The target was the Rho-GAP domain of mouse Rho GTPase-activating protein 40.

Target sequence: VPLHSLLEADHRVFPSTQVPLLLQALLSCLEKRGLDTEGILRVPGSQARVKGLEQKLERDFYAGLVSWDKVHPNDASDLLKRFLRKLPVPLLTAEYLPAFASVPDIPDLKQRLQALHLLVLLLPEPNRNTLKALLEFLRKVAAQEQHNKMTLWNVSTVMVPSLFLPRGRPPKLTKGGKQLAEGAAEVVCMMVQYQDLLW

Starting minibinder sequence: MEDIIKELKDLLIKIKKDFKKKSGDKPSDGGGSDSDSKYDKVMAVIMKAIFKVFIKNKDEEKAKEIVKRLKRVDKFLDKN

The two are predicted to dock like this:
């Protein structure tokens, strides 16, 4: 389901929301109970539990019948990643992904931040707002490294497939594909680190 | 809209000048450094996208926002 369609459906319940309600619920769950979880975002949840939760959310989310208190943090993490991967167009858009990935090739930090800022501005408004919410959460995870053992680089790397890979395409493990993935991780790291400047 | 496009171009030229200033005093006539070439390639993609947005959509408010935010980034980086 496209991002704008998710927001249209949400507007029946909260007309002013700028970020999908399901994503907000996932991030809230993770912020309340996942920041201290060792390996959060990296350690997988139960595939059976995650599949069951997806079906329950499709059925019951707007009725308010889903209890987040019983959702395991690793399952919520997998649901977050699945949410991002299931968007028909990647959050950063397929059009701009090569430019995002090329930003680290620019040696000067000032120029890298300027290019990145323009790319963020080029994103459609729903994409830009949703990315901001995600980056705020990722910063909180990295800030709790002492407890969860996830460095900023670990957080950035683990989110690359969810943010950069086109939906439905199998990954190709080539030297070019690895170089794109490394650049993508550096971009995520920069966006988390400099989000107050870029937004 | 043409005024805003001109302002964006002037700002990007200023930013490029500041980069060359920090890279040293070598003349730019004989060719760019490898870092200049990589920046120019990324910025060419960005400028094409900005041009498409401004020309196709004629979205003056978005154009003003881009200029405003780019000036804010430039100001912050001058302090750091």
């Amino acid at each position: 389901v496209p991002l704008h369609s998710l927001l249209e459906a949400d507007h029946r319940v909260f007309p002013s929301t700028q970020v999908p309600l399901l994503l907000q619920a996932l991030l809230s769950c993770l912020e309340k109970r996942g920041l201290d979880t060792e390996g959060i975002l990296r350690v997988p949840g139960s595939q059976a539990r995650v599949k069951g939760l997806e079906q329950k959310l499709e059925r019951d989310f707007y009725a308010g019948l889903v209890s987040w208190d019983k959702v395991h943090p690793n399952d919520a993490s997998d649901l977050l990643k699945r949410f991002l991967r299931k968007l028909p167009v990647p959050l950063l858009t397929a059009e701009y992904l090569p430019a995002f990935a090329s930003v680290p090739d620019i040696p000067d930090l000032k120029q890298r931040l300027q290019a990145l800022h323009l790319l963020v501005l080029l994103l459609p408004e729903p994409n830009r707002n949703t990315l901001k919410a995600l980056l705020e959460f990722l910063r909180k995870v990295a800030a709790q490294e002492q407890h969860n053992k996830m460095t900023l680089w670990n957080v950035s790397t683990v989110m690359v497939p969810s943010l950069f890979l086109p939906r439905g395409r199998p990954p190709k493990l080539t030297k070019g594909g690895k170089q794109l993935a490394e650049g993508a991780a550096e971009v995520v790291c920069m966006m988390v680190q400099y989000q107050d400047l870029l937004w | 809209m043409e005024d805003i496009i001109k302002e964006l171009k002037d700002l990007l030229i200023k930013i490029k000048k500041d980069f060359k200033k920090k890279s040293g005093d070598k003349p730019s006539d004989g060719g760019g450094s490898d870092s200049d070439s990589k920046y120019d390639k990324v910025m060419a993609v960005i400028m094409k996208a900005i041009f498409k947005v401004f020309i196709k959509n004629k979205d003056e408010e978005k154009a003003k926002e881009i200029v405003k935010r780019l000036k804010r980034v430039d100001k912050f980086l001058d302090k750091n």

All the structures and effects described here were computed, and none was confirmed by experiment.

Glutamine in place of the binder's Lys26 left predicted binding to the target unchanged. Neither side chain made steady contact with the target from this loop position. The binder's Arg69 gained a hydrogen bond to the backbone of target Leu198, with no evident benefit, and the starting design remained the parent sequence.

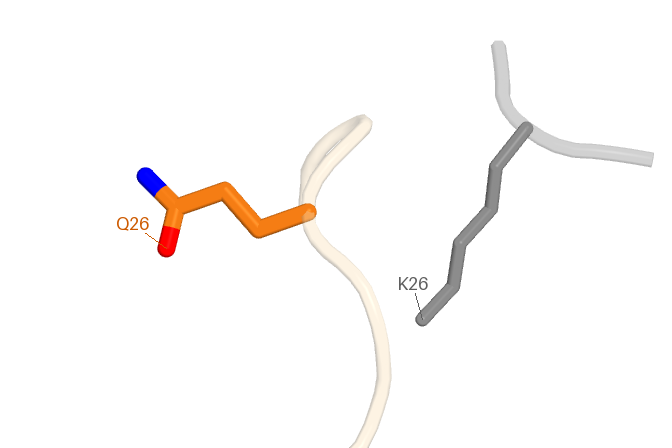
Glutamine (orange) in place of Lys26 (gray), with no target residue near enough to be drawn in the blue used for the target. Each close-up shows one of several predicted models, with close polar atoms joined by dashes; the text follows the consensus of the predictions, so the two can differ.

With glutamate in place of Asp74, in the binder's third helix, predicted binding held steady. The aspartate had only grazed target Gln114, and the longer glutamate, with the same negative charge, found no stable partner. There was probably little to lose, and the replacement was not kept.

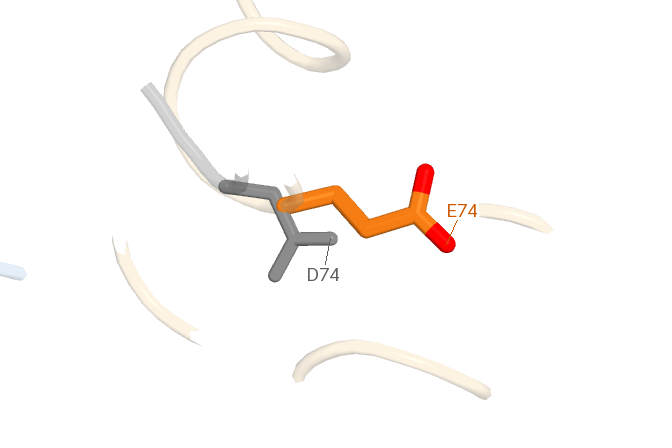
Glutamate in place of Asp74, with no target residue near enough to be drawn.

Swapping in tryptophan in place of Ile46 left the binder a weaker predicted partner for the target. From the second helix, the isoleucine had nestled against target Ala115, Leu118 and Leu119, whereas the mutant could not be placed on the target with confidence. The large indole ring was probably too bulky for this hydrophobic patch, and isoleucine stayed.

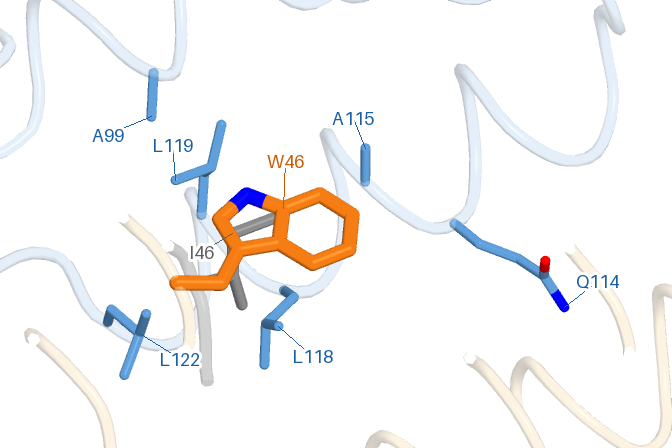
Tryptophan in place of Ile46, with target Ala99, Gln114, Ala115, Leu118, Leu119 and Leu122.

With isoleucine in place of Val53, farther along the second helix, the binder was expected to hold the target about as tightly as the parent sequence did. Both side chains merely brushed target Leu122. One extra carbon made no new contact, and the mutant was set aside.

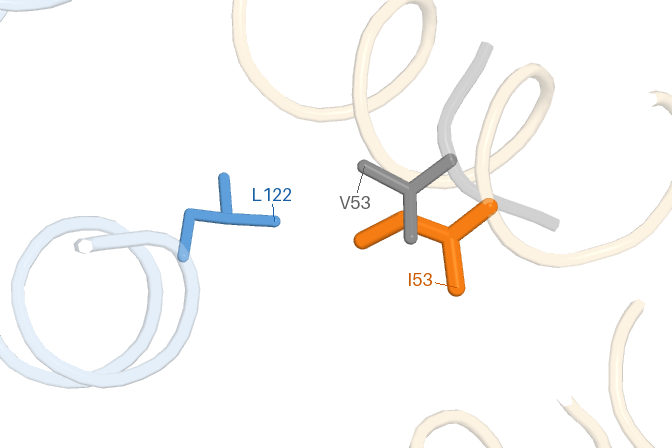
Isoleucine in place of Val53, beside target Leu122.

Methionine in place of Leu77, near the end of the third helix, left modelled binding unchanged. Leucine had rested against target Lys110 and Gln114, while methionine kept only the Lys110 contact. The hydrogen bond from binder Arg69 to the backbone of target Leu198 appeared again. The site seemed to tolerate either flexible or branched hydrophobic chains of this size, and leucine was retained.

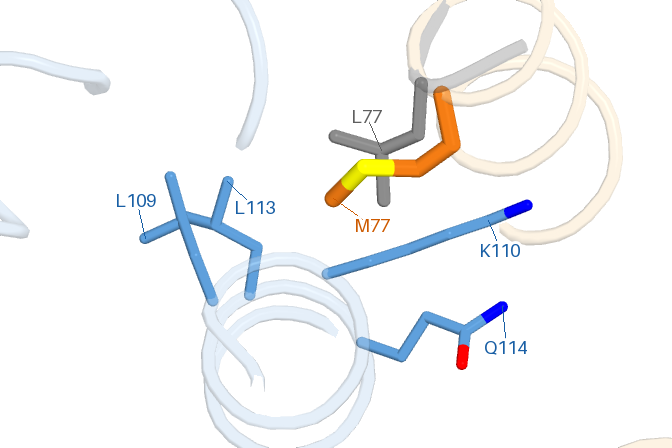
Methionine in place of Leu77, with target Leu109, Lys110, Leu113 and Gln114.

With lysine in place of Val53, predicted binding improved greatly. Where valine had hardly reached target Leu122, lysine formed a hydrogen bond to its backbone. A long chain ending in an amino group can reach a carbonyl oxygen and donate to it, which neither valine nor isoleucine can do, and this probably explained the gain.

Other contacts shifted too. The binder's Ile50 now lay against target Leu118, and its Arg69 bonded to the backbone of target Leu198. Binder Ser35 and Val42 lost touch with target Pro107 and Ile106, respectively, and binder Lys62 gave up its bond to the backbone of target Leu121. This mutant became the parent sequence.

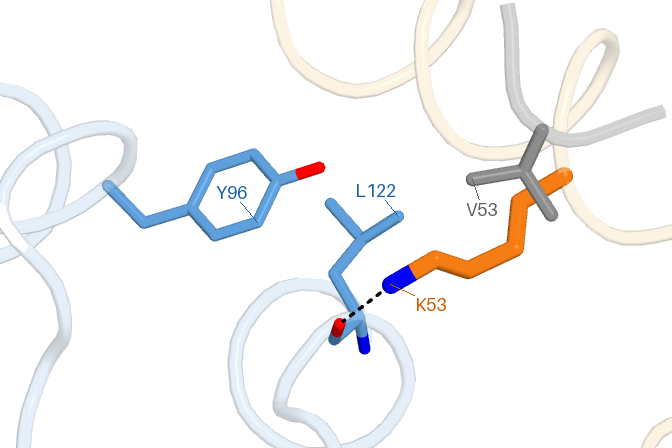
Lysine in place of Val53, with target Tyr96 and Leu122.

Swapping in isoleucine in place of Val73, in the third helix, gave an equally good binder by prediction. Valine sat against target His117 and Leu197, and isoleucine kept both while also reaching Gln114. The site apparently had room for another carbon but did not reward it, so valine stayed.

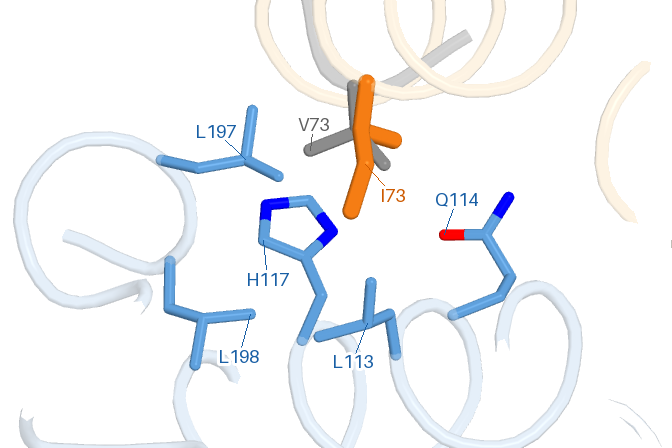
Isoleucine in place of Val73, with target Leu113, Gln114, His117, Leu197 and Leu198.

With lysine in place of the neighbouring Arg72, the binder was predicted to hold the target more loosely than the parent sequence did. Arginine had donated a hydrogen bond to the backbone of target Leu197, but lysine only skimmed Asp196. Since both are positive, the loss pointed to the reach and multiple donors of arginine's guanidinium group, and arginine was kept.

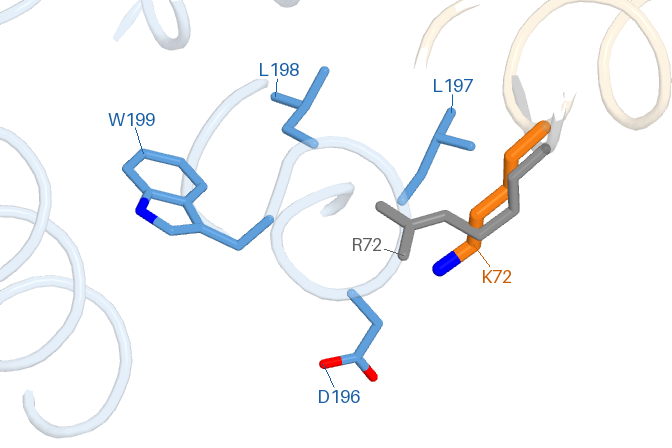
Lysine in place of Arg72, with target Asp196, Leu197, Leu198 and Trp199.

Threonine in place of Ala49, in the second helix, weakened predicted binding. Both residues lay against target Tyr96 and Leu122, but the surrounding packing changed: binder Ile50 lost target Leu118 and Leu122, while binder Ile46 picked up Leu122. The larger, branched and partly polar threonine may have nudged the helix out of a close fit. The replacement was dropped.

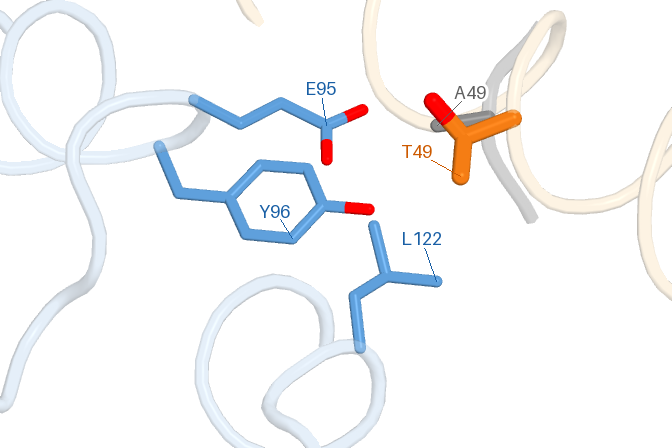
Threonine in place of Ala49, with target Glu95, Tyr96 and Leu122.

With valine in place of Ile50, the next residue along, computed binding improved. Valine touched the same target residues, Leu118 and Leu122, so the contacts did not explain the gain. A slightly smaller hydrophobic group may simply have fitted the leucines more comfortably. Val50 joined Lys53 in the parent sequence.

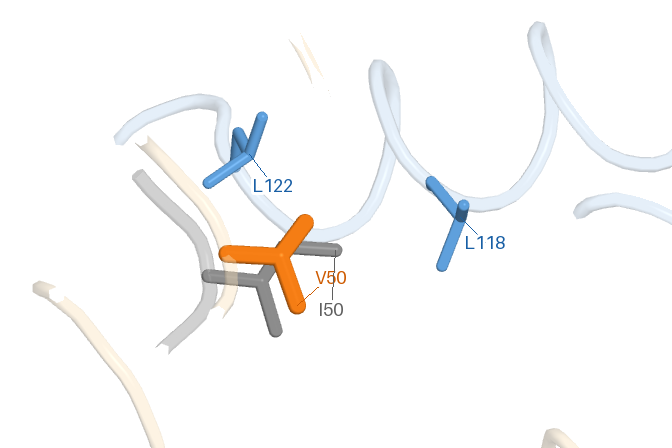
Valine in place of Ile50, with target Leu118 and Leu122.

Swapping in tyrosine in place of Val73 made the binder a far weaker one in the prediction. Tyrosine kept the contacts with target His117 and Leu197, leaned on Gln114, and formed hydrogen bonds to the backbone of Lys110 and Gln114. Binder Phe54 and Leu70 also gained packing, on target Leu122 and Leu118 respectively.

However, binder Arg72 lost its bonds to the backbone of target Asp196 and Leu197, and the backbone of binder Asn80 lost its bond to target Lys110. A site that accepted isoleucine apparently could not take an aromatic ring without disturbing the end of the third helix. The mutant was rejected, a reminder that a side chain can gain contacts at its neighbours' expense.

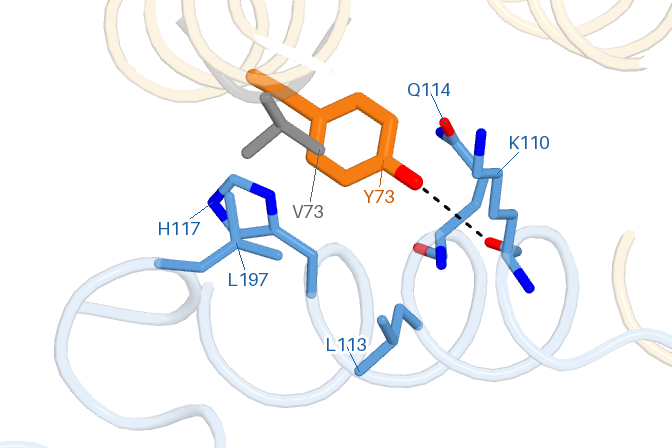
Tyrosine in place of Val73, with target Lys110, Leu113, Gln114, His117 and Leu197.

With glutamine in place of Leu12, in the first helix, the binder was expected to grip the target far more loosely than the parent sequence did. Leucine had made only glancing contact with target Leu118, and glutamine made no steady contact. The first helix acquired new neighbours: binder Asp18 formed a salt bridge with target Lys110, binder Lys14 came near that same positive charge, and binder Phe19 met target Asp108. Meanwhile, binder Arg72 lost its backbone partner at target Asp196, and binder Leu77 and Asn80 lost their backbone bonds to target Lys110.

Such scattered changes suggested that Leu12 helped hold the binder's helices together, a job poorly suited to a polar amide. Leucine stayed.

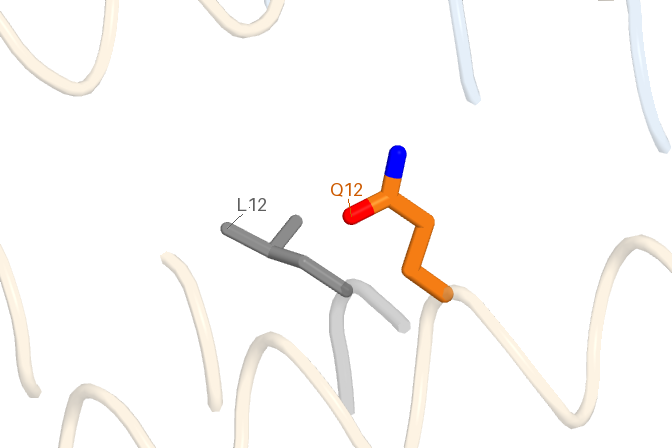
Glutamine in place of Leu12, with no target residue near enough to be drawn.

Asparagine in place of Asp74 strengthened predicted binding. The aspartate had no steady target contact in this parent sequence, whereas asparagine formed a hydrogen bond with target Gln114. Binder Met43 also settled against target Ile106 and Ala115. A neutral amide can both donate and accept hydrogen bonds, which may have suited the glutamine better than the charged carboxylate of aspartate or glutamate. Asn74 was carried forward with Val50 and Lys53.

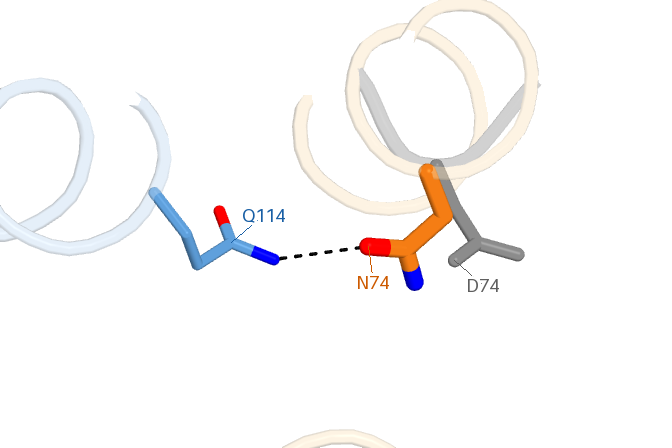
Asparagine in place of Asp74, beside target Gln114.

With leucine in place of Ile66, in the third helix, modelled binding weakened. Isoleucine had packed against target Leu121, which leucine scarcely reached. Binder Lys53 gained a bond to the backbone of that residue and binder Lys62 moved away from the like-charged target Arg128, but binder Met43 lost target Ile106. Because the two side chains are isomers, the position of the branch probably mattered, and isoleucine was retained.

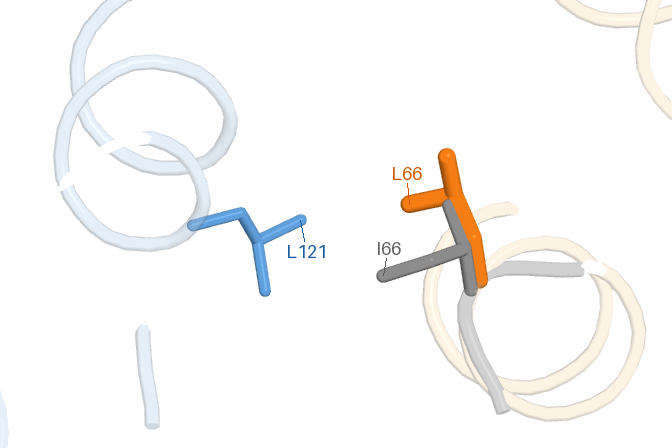
Leucine in place of Ile66, beside target Leu121.

Swapping in alanine in place of Met47, in the second helix, left a much weaker predicted binder. Methionine had only lightly touched target Leu118, yet the mutant had no reliable modelled position on the target. That contact seemed too small to explain the loss. The long side chain may have filled space among the binder's helices and supported the binding face, and it was kept.

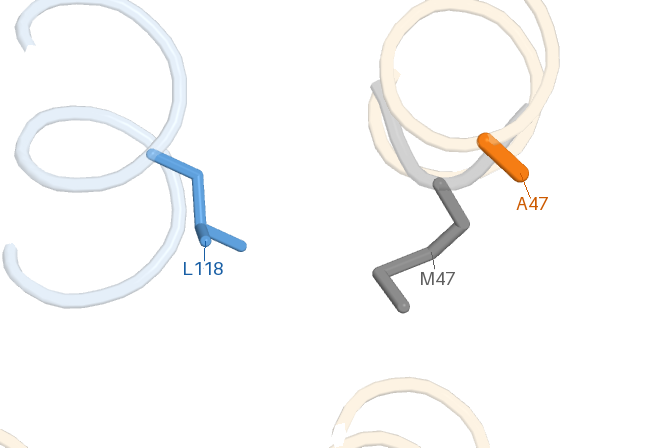
Alanine in place of Met47, beside target Leu118.

With phenylalanine in place of Met43, also in the second helix, the binder was predicted to hold on about as tightly as the parent sequence did. Methionine had contacted target Ile106 and Ala115, and phenylalanine kept only Ala115. The ring appeared to be tolerated without adding anything, so the replacement was not adopted.

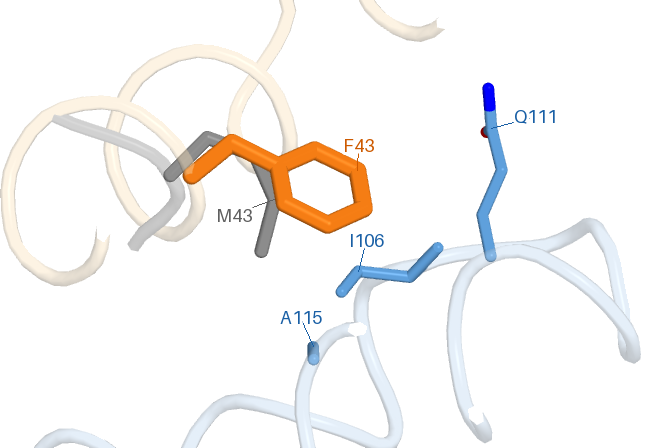
Phenylalanine in place of Met43, with target Ile106, Gln111 and Ala115.

The best design therefore carried valine in place of Ile50, lysine in place of Val53 and asparagine in place of Asp74. It was predicted to bind far better than the starting design, through a confidently modelled interface.

Final sequence: MEDIIKELKDLLIKIKKDFKKKSGDKPSDGGGSDSDSKYDKVMAVIMKAVFKKFIKNKDEEKAKEIVKRLKRVNKFLDKN

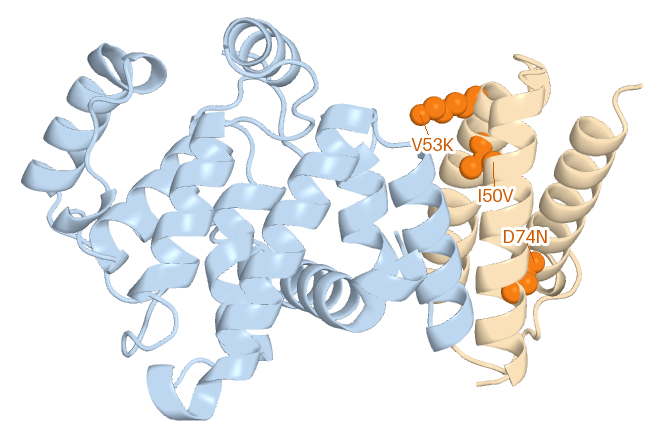
The final complex, with the target pale blue, the binder pale orange and the side chains that differ from the start as orange spheres.

Overall, the predictions favored compact hydrophobic side chains against the target's Leu118, Leu119, Leu121 and Leu122, supplied by binder Ile46, Ala49, Val50 and Ile66, with valine or isoleucine at binder position 73 against target His117 and Leu197. Around this packing they favored well-placed hydrogen bonds: binder Lys53 to the backbone of target Leu122, binder Arg72 to the backbone of target Asp196 and Leu197, and binder Asn74 to target Gln114. Binder positions 43 and 77 each accepted a second hydrophobic residue, while Leu12 and Met47 were best preserved despite their slight contact with the target.

The changes to avoid in the binder, by the same predictions, were large aromatic rings at 46 or 73, a polar residue at 12 and a truncated side chain at 47. Even modest changes, namely threonine at 49, leucine at 66 and lysine at 72, were disfavored where the fit seemed to depend on exact shape.